The target was a DUF3889 domain-containing protein from Ammoniphilus, possibly a single domain of a longer chain. Its binding site combined an exposed, acidic β-strand with a neighboring helix and loop, and the binder was a 67-residue miniprotein.

Target sequence: MKNSPRFFPRTFLTCLLLIFVFTQSIYAQEQEPDYAKWGEAAIAEVKKQYPESQETDYEYLGRKRVSQTESQDTFEFRVTTGGQKKLVRAYVSFHPQTNKLVRVRLTEVQP

Starting binder: SEEKLKELLKRGLKALEAAIERAKKDGRIGYNAFQRDYEGIATFKAYYRIDEDGNVNIISMRLIPKQ

Co-folded model of the target and the binder:
């Protein structure tokens, strides 16, 4: 009697991801989301302050208008530093009409 | 090489699956991104969305070779 795999849902998910890759995802979705530019600025700053982290996962937490000349995108990263996982929020400010970067600020989030 | 890039794509997809499972466990509803660097060869990037029911929609996925 062989044990049934207890990871059946993970195997199914992996198959679904492979099917998506083969059928459509890469070619049909060449456009990046409009926040991706600011996400790249956040990644660059995270890599500067946390150079040990090789993976940078983030959640986009949204955009708010700070003033008529400043908007802010917020990203939350999982980073590894000194063997510890931390949450870091990146606040990316930009001018909404010129699309110029204003600043990037990182803050460690306490659990 | 093209064969190496295909191998890295498969490894990137497995890493993305794990990252999505972590994001679902953390309750990250909304727009997410995943990136993994493969030591000077390529960078795997993915943008995805998780809805309130836990369904995942891949927005874009690319393996970008470094030059």
């Amino acid at each position: 009697m062989k044990n049934s795999p207890r990871f059946f849902p993970r195997t199914f998910l992996t198959c679904l991801l492979l099917i998506f890759v083969f059928t459509q995802s890469i070619y049909a979705q060449e456009q990046e989301p409009d926040y991706a530019k600011w996400g790249e600025a956040a990644i660059a700053e995270v890599k500067k302050q946390y150079p040990e982290s090789q993976e940078t996962d983030y959640e986009y937490l949204g955009r708010k208008r700070v003033s008529q000349t400043e908007s802010q995108d917020t990203f939350e990263f999982r980073v590894t530093t000194g063997g510890q996982k931390k949450l870091v929020r990146a606040y990316v400010s930009f001018h909404p009409q010129t699309n110029k970067l204003v600043r990037v600020r990182l803050t460690e989030v306490q659990p | 090489s093209e064969e190496k890039l295909k191998e890295l794509l498969k490894r990137g997809l497995k890493a993305l699956e794990a990252a999505i499972e972590r994001a679902k466990k953390d309750g990250r509803i909304g727009y997410n991104a995943f990136q993994r660097d493969y030591e000077g060869i390529a960078t795997f990037k993915a943008y995805y969305r998780i809805d309130e029911d836990g369904n995942v929609n891949i927005i874009s996925m690319r393996l970008i070779p470094k030059q």

Initially, the binder's first strand paired with the target's, Tyr31 and Ala33 making backbone hydrogen bonds to target Tyr60 and Tyr58, respectively. Salt bridges surrounded this pairing, while binder Tyr47 lay against target Glu32, Pro33 and Ala36. All structures and outcomes here were computed, so every statement about binding is a prediction rather than a measurement.

## Step 1: A19S/I29V/F34W

A19S/I29V/F34W was predicted to be neutral and was not kept. Ser19, in the binder's first helix, hydrogen-bonded to target Asp57, while Val29, like isoleucine, only grazed target Glu59. Trp34 retained phenylalanine's contact with Asp57 and added a hydrogen bond to target Glu55, without net benefit.

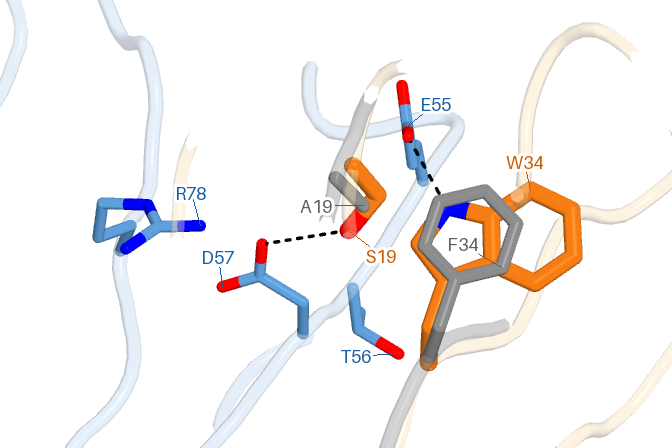
F34W and A19S near target Glu55 and Asp57, with old side chains in gray, new ones in orange and target residues in blue. These views use one predicted model apiece and draw its polar contacts as dashes; some don't hold up in repeat predictions, and the text doesn't count them.

## Step 2: A33E

The replacement A33E was predicted to destabilize the complex severely. Alanine had sat within the strand pairing, against target Tyr58; with glutamate, no reliable binding mode emerged. A long, charged side chain probably could not be accommodated there.

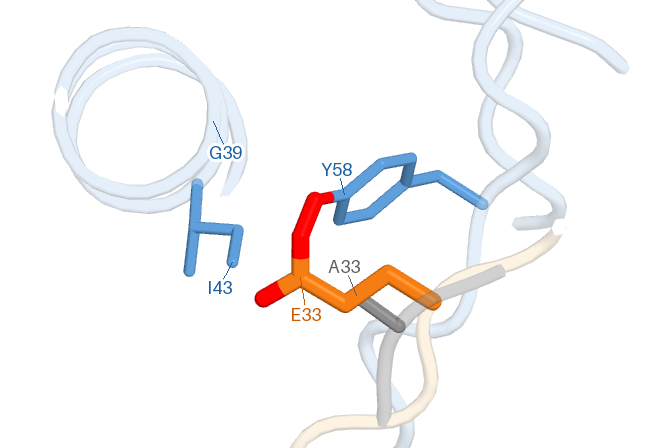
A33E with target Gly39, Ile43 and Tyr58.

## Step 3: S60F

S60F was predicted to be beneficial and became the best design so far. Serine, on the binder's third strand, had scarcely reached the target's loop, whereas phenylalanine lay against its Glu30, Gln31 and Glu32, plausibly covering their aliphatic portions. Binder Lys45 gained a salt bridge to target Glu32, although binder Arg36 lost its bridge to Glu55.

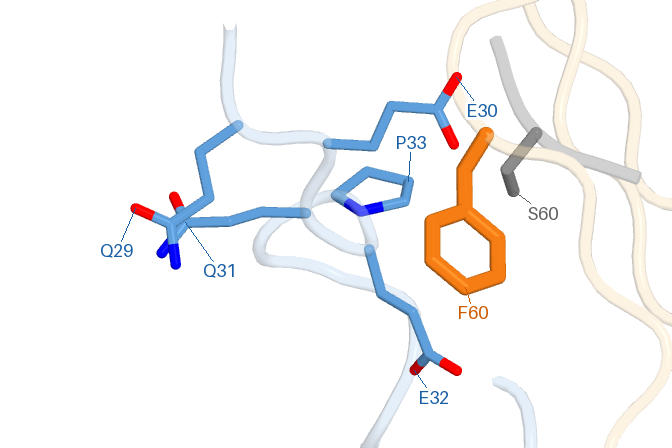
S60F beside target Glu30, Gln31 and Glu32.

## Step 4: D26T

For D26T, the predicted effect was deleterious. Both side chains, in the binder's first helix, only brushed target Arg78, but threonine removed a negative charge that may have complemented it. Binder Gln35 also lost its backbone hydrogen bonds to target Thr56 and Asp57.

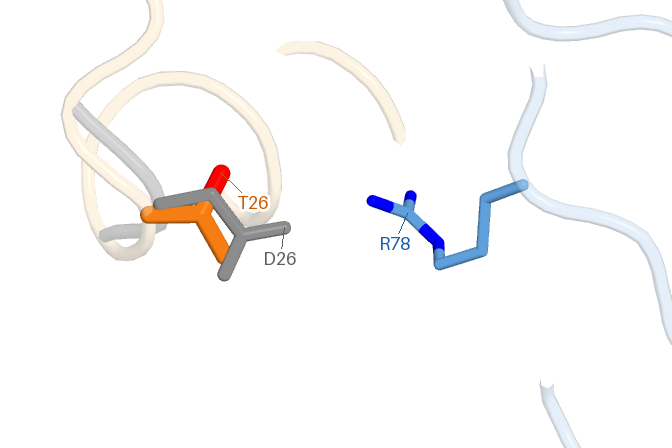
D26T near target Arg78, with the old binder superimposed on the new pose.

## Step 5: D26Y

D26Y was predicted to destabilize the complex. Tyrosine made fuller contact with target Arg78 than aspartate had, yet the design fared worse. Together with the threonine result, this suggested that charge mattered more than contact area here.

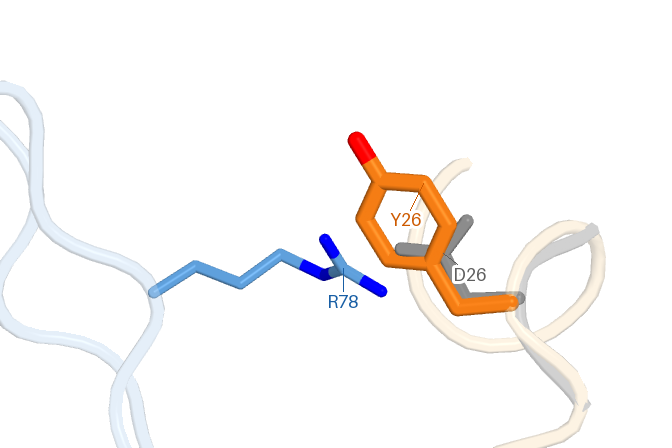
D26Y and target Arg78, with the old binder overlaid on the new pose.

## Step 6: R28A/Y47F/F60L

The combination R28A/Y47F/F60L was predicted to be deleterious. Alanine removed a binder loop charge close to target Arg78, Phe47 kept tyrosine's contacts, and Leu60 touched target Glu30 and Glu32 but no longer Gln31. The binder also shifted, and no single replacement could be blamed.

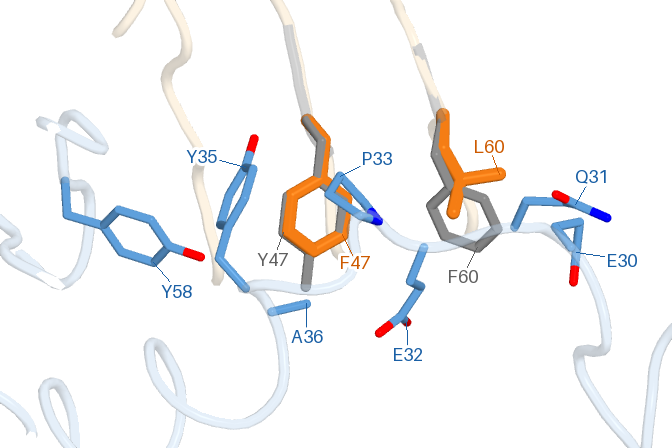
Y47F and F60L near target Glu30 to Pro33 and Ala36, with the old binder placed on the new pose.

## Step 7: R28A/Y31H/A33P

With R28A/Y31H/A33P, the prediction was strongly deleterious. The model no longer placed the binder with any certainty. Tyr31 and Ala33 had both hydrogen-bonded to the target's strand, and proline lacks the amide hydrogen used in such pairing, making it a plausible but unproven cause.

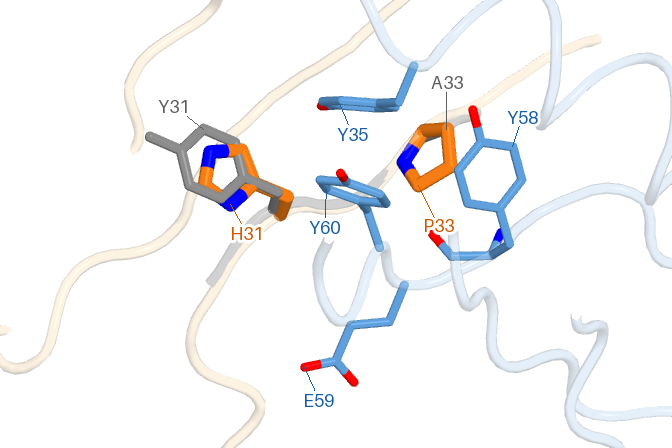
Y31H and A33P by target Tyr35, Tyr58 and Tyr60, with the variant laid onto the earlier pose.

## Step 8: R28K

R28K was predicted to leave stability unchanged and was set aside. Lysine formed a salt bridge with target Glu59 but, like arginine, held a positive charge near target Arg78, so any repulsion presumably persisted.

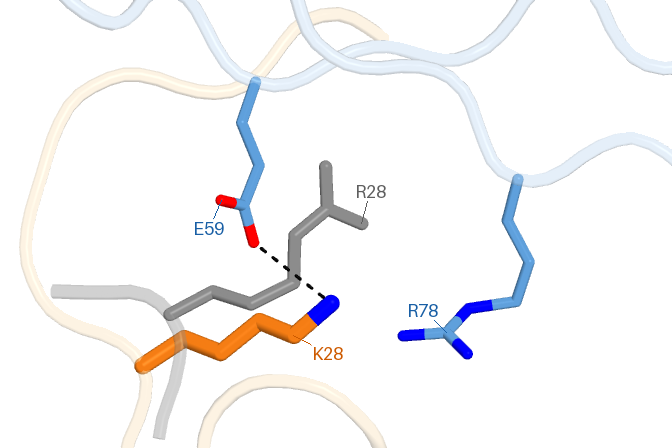
R28K with target Glu59 and Arg78, the old binder superimposed on the new pose.

## Step 9: Y31V/R36L/F60I

Y31V/R36L/F60I was predicted to destabilize the complex greatly. It replaced the binder's rings against target Tyr60 and the Glu30 to Glu32 loop, along with the arginine bridging to target Asp57. No dependable docking arrangement remained, and the individual effects could not be separated.

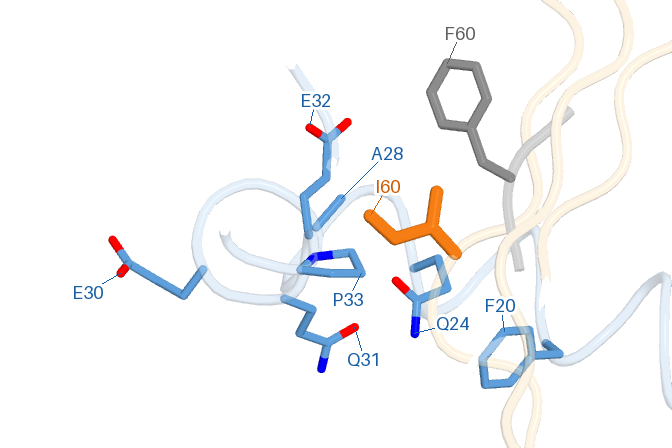
F60I near target Glu30, Gln31 and Glu32.

## Step 10: Y31L/K45Y/F60Y

The predicted effect of Y31L/K45Y/F60Y was neutral, and it was not retained. Leu31 preserved the backbone pairing and touched target Tyr35 and Tyr60, while the binder's new Tyr60 kept phenylalanine's loop contacts. Tyr45 gave up lysine's salt bridges to target Glu32 and Glu40, so gains and losses may have canceled.

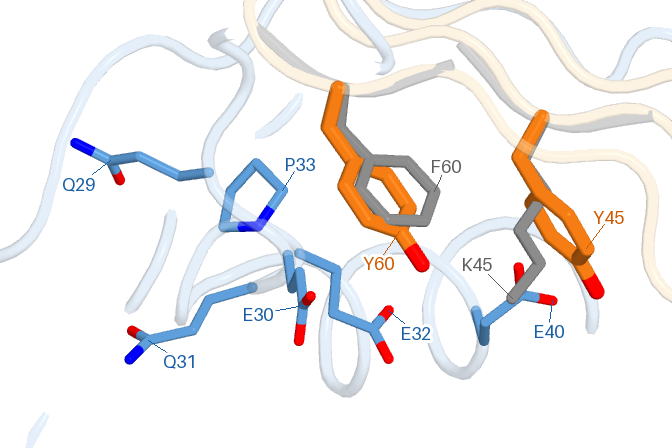
F60Y and K45Y near target Glu30 to Glu32 and Glu40, with the old binder overlaid on the new pose.

## Step 11: I59E

I59E was predicted to stabilize the complex and joined S60F in the best design so far. Isoleucine, on the third strand, had only skimmed target Tyr35, and glutamate found no consistent partner. Binder Tyr47 gained a hydrogen bond to target Glu32 and contact with Tyr35, so the benefit may have been indirect, though the contacts did not settle this.

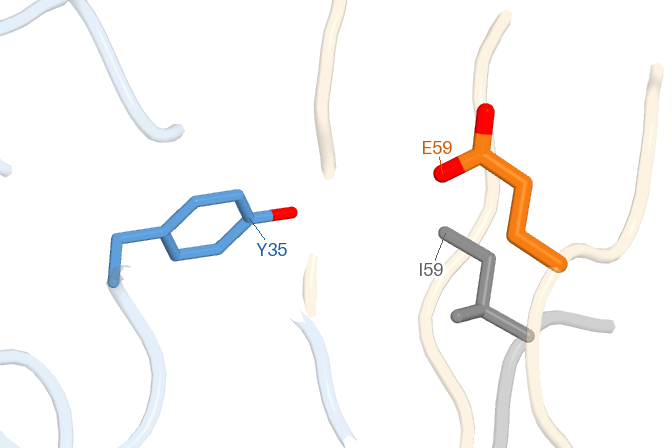
I59E near target Tyr35.

## Step 12: A33G

A33G was predicted to be neutral, and alanine stayed. Glycine lost the side-chain contact with target Tyr58 but kept the backbone hydrogen bonding. Set beside the glutamate result, this suggested that the position needed a small residue able to pair, with the methyl group optional.

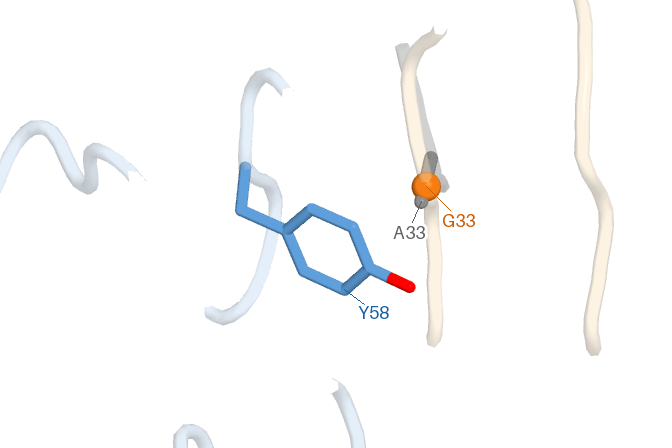
A33G beside target Tyr58.

## Step 13: R36F

Replacement R36F had no predicted effect on stability and was dropped. On the binder's first strand, arginine's salt bridge to target Asp57 gave way to ring contacts with Gln54 and Glu55. The binder shifted, and new bridges from its Arg22 and Arg28 to target Glu55 and Glu59 may have compensated.

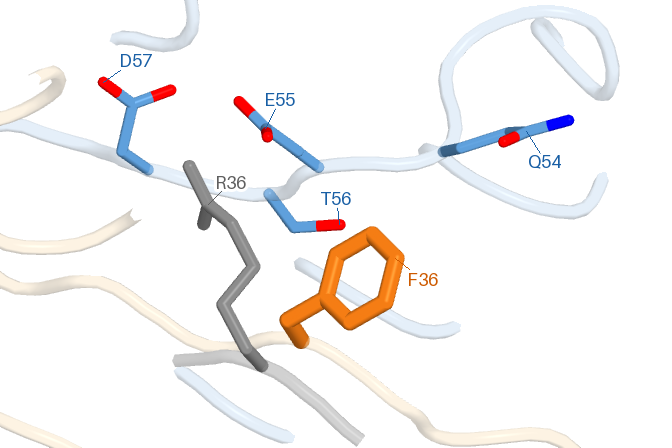
R36F with target Gln54, Glu55 and Asp57.

## Step 14: D37T

D37T was predicted to be deleterious. Aspartate had hardly touched target Lys47, whereas threonine hydrogen-bonded to target Thr56 and Asp57. However, the binder moved, breaking the salt bridge from its Asp26 to target Arg78 and the hydrogen bond from its Arg28 to the target Tyr58 backbone. These losses perhaps outweighed the local gains.

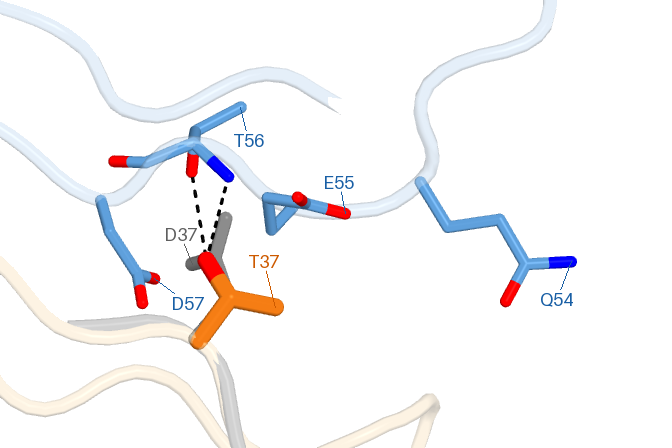
D37T near target Thr56 and Asp57, with the old binder placed on the new pose.

## Step 15: Y31F

For Y31F, the prediction was a destabilized complex. Phenylalanine kept the pairing and ring contact with target Tyr60 and added contact with Tyr35, although the binder shifted. The contacts offered no clear explanation, and a strict need for the hydroxyl seemed doubtful, since leucine had been tolerated alongside other replacements.

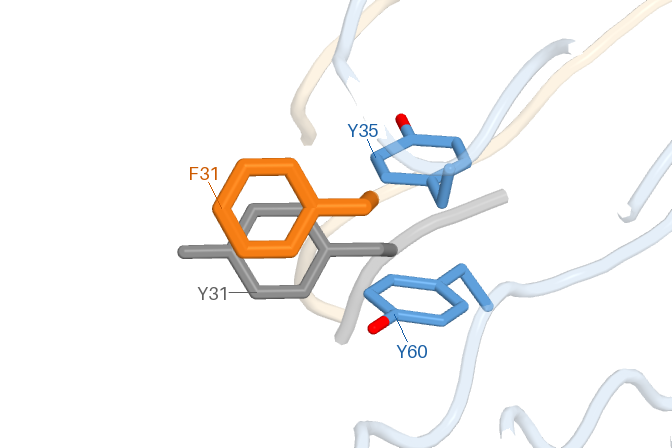
Y31F with target Tyr35 and Tyr60.

## Step 16: R28E/N32H/D37S

R28E/N32H/D37S was predicted to be beneficial, and all three were carried into the best design so far. Glu28 gave up arginine's hydrogen bond to the target Tyr58 backbone but turned a like-charge encounter with target Arg78 into a salt bridge. His32 rested against target Glu59 more fully than asparagine had, while Ser37 made no lasting contact. The charge reversal was an appealing explanation, but it was never tested alone.

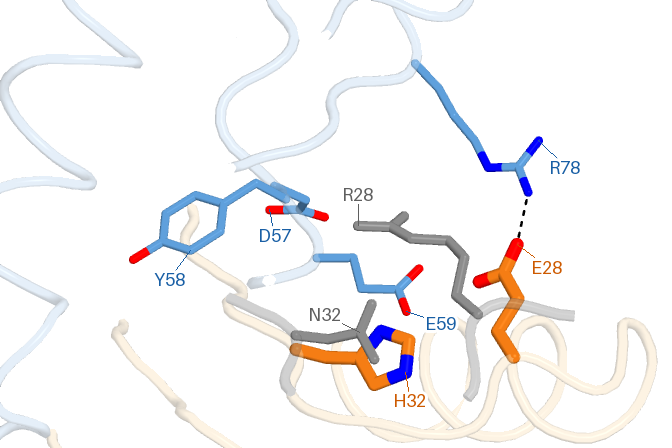
R28E and N32H near target Glu59 and Arg78.

## Step 17: L13I

L13I was predicted to be neutral and was not adopted. Leucine, in the binder's first helix, had no regular target partner. Isoleucine touched target Leu17, outside the main site, to no apparent advantage.

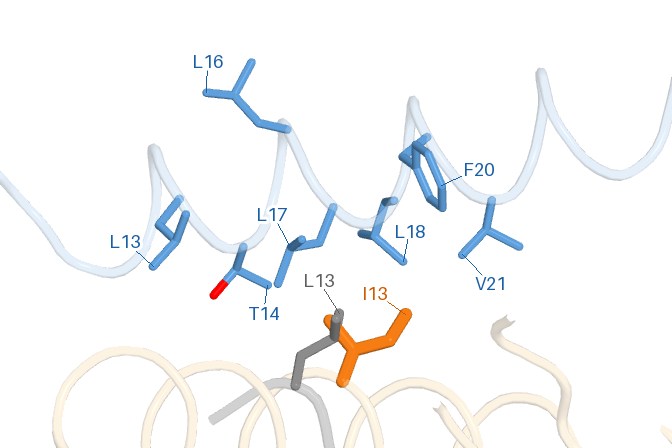
L13I near target Leu17 and its neighbors.

## The resulting design

The best design overall came from step 16 and carried R28E/N32H/D37S/I59E/S60F. It was predicted to form a far more stable complex than the starting binder, with a confidently modeled interface.

Final binder: SEEKLKELLKRGLKALEAAIERAKKDGEIGYHAFQRSYEGIATFKAYYRIDEDGNVNIEFMRLIPKQ

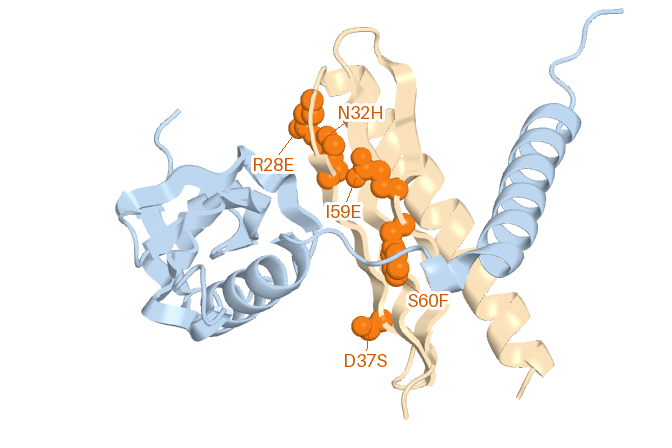
The final complex, with the target in pale blue, the binder in pale orange and side chains that differ from the start as orange spheres.

## What the target wanted

The predictions favored an intact strand pairing, with binder positions 31 and 33 bonded to target Tyr60 and Tyr58, and the Gln35 backbone continuing along target Thr56 and Asp57. Tyrosine was preferred to phenylalanine at 31, and position 33 suited alanine or glycine.

Against the target's loop, they favored an aromatic ring at binder position 60, with Tyr47 covering target Glu32, Pro33, Tyr35 and Ala36. Glutamate outperformed isoleucine at binder position 59, despite lacking a steady partner.

Near target Arg78, they favored acidic side chains: Asp26 and, on less direct evidence, Glu28. Binder Lys45 and Arg36 supplied complementary charges for target Glu32, Glu40 and Asp57, although each was replaced in a neutral variant.

The changes to avoid were glutamate and probably proline at binder position 33, removal of the charge at 26, and threonine at 37. Added contacts alone were a poor guide, since several variants gained them with no predicted improvement in binding.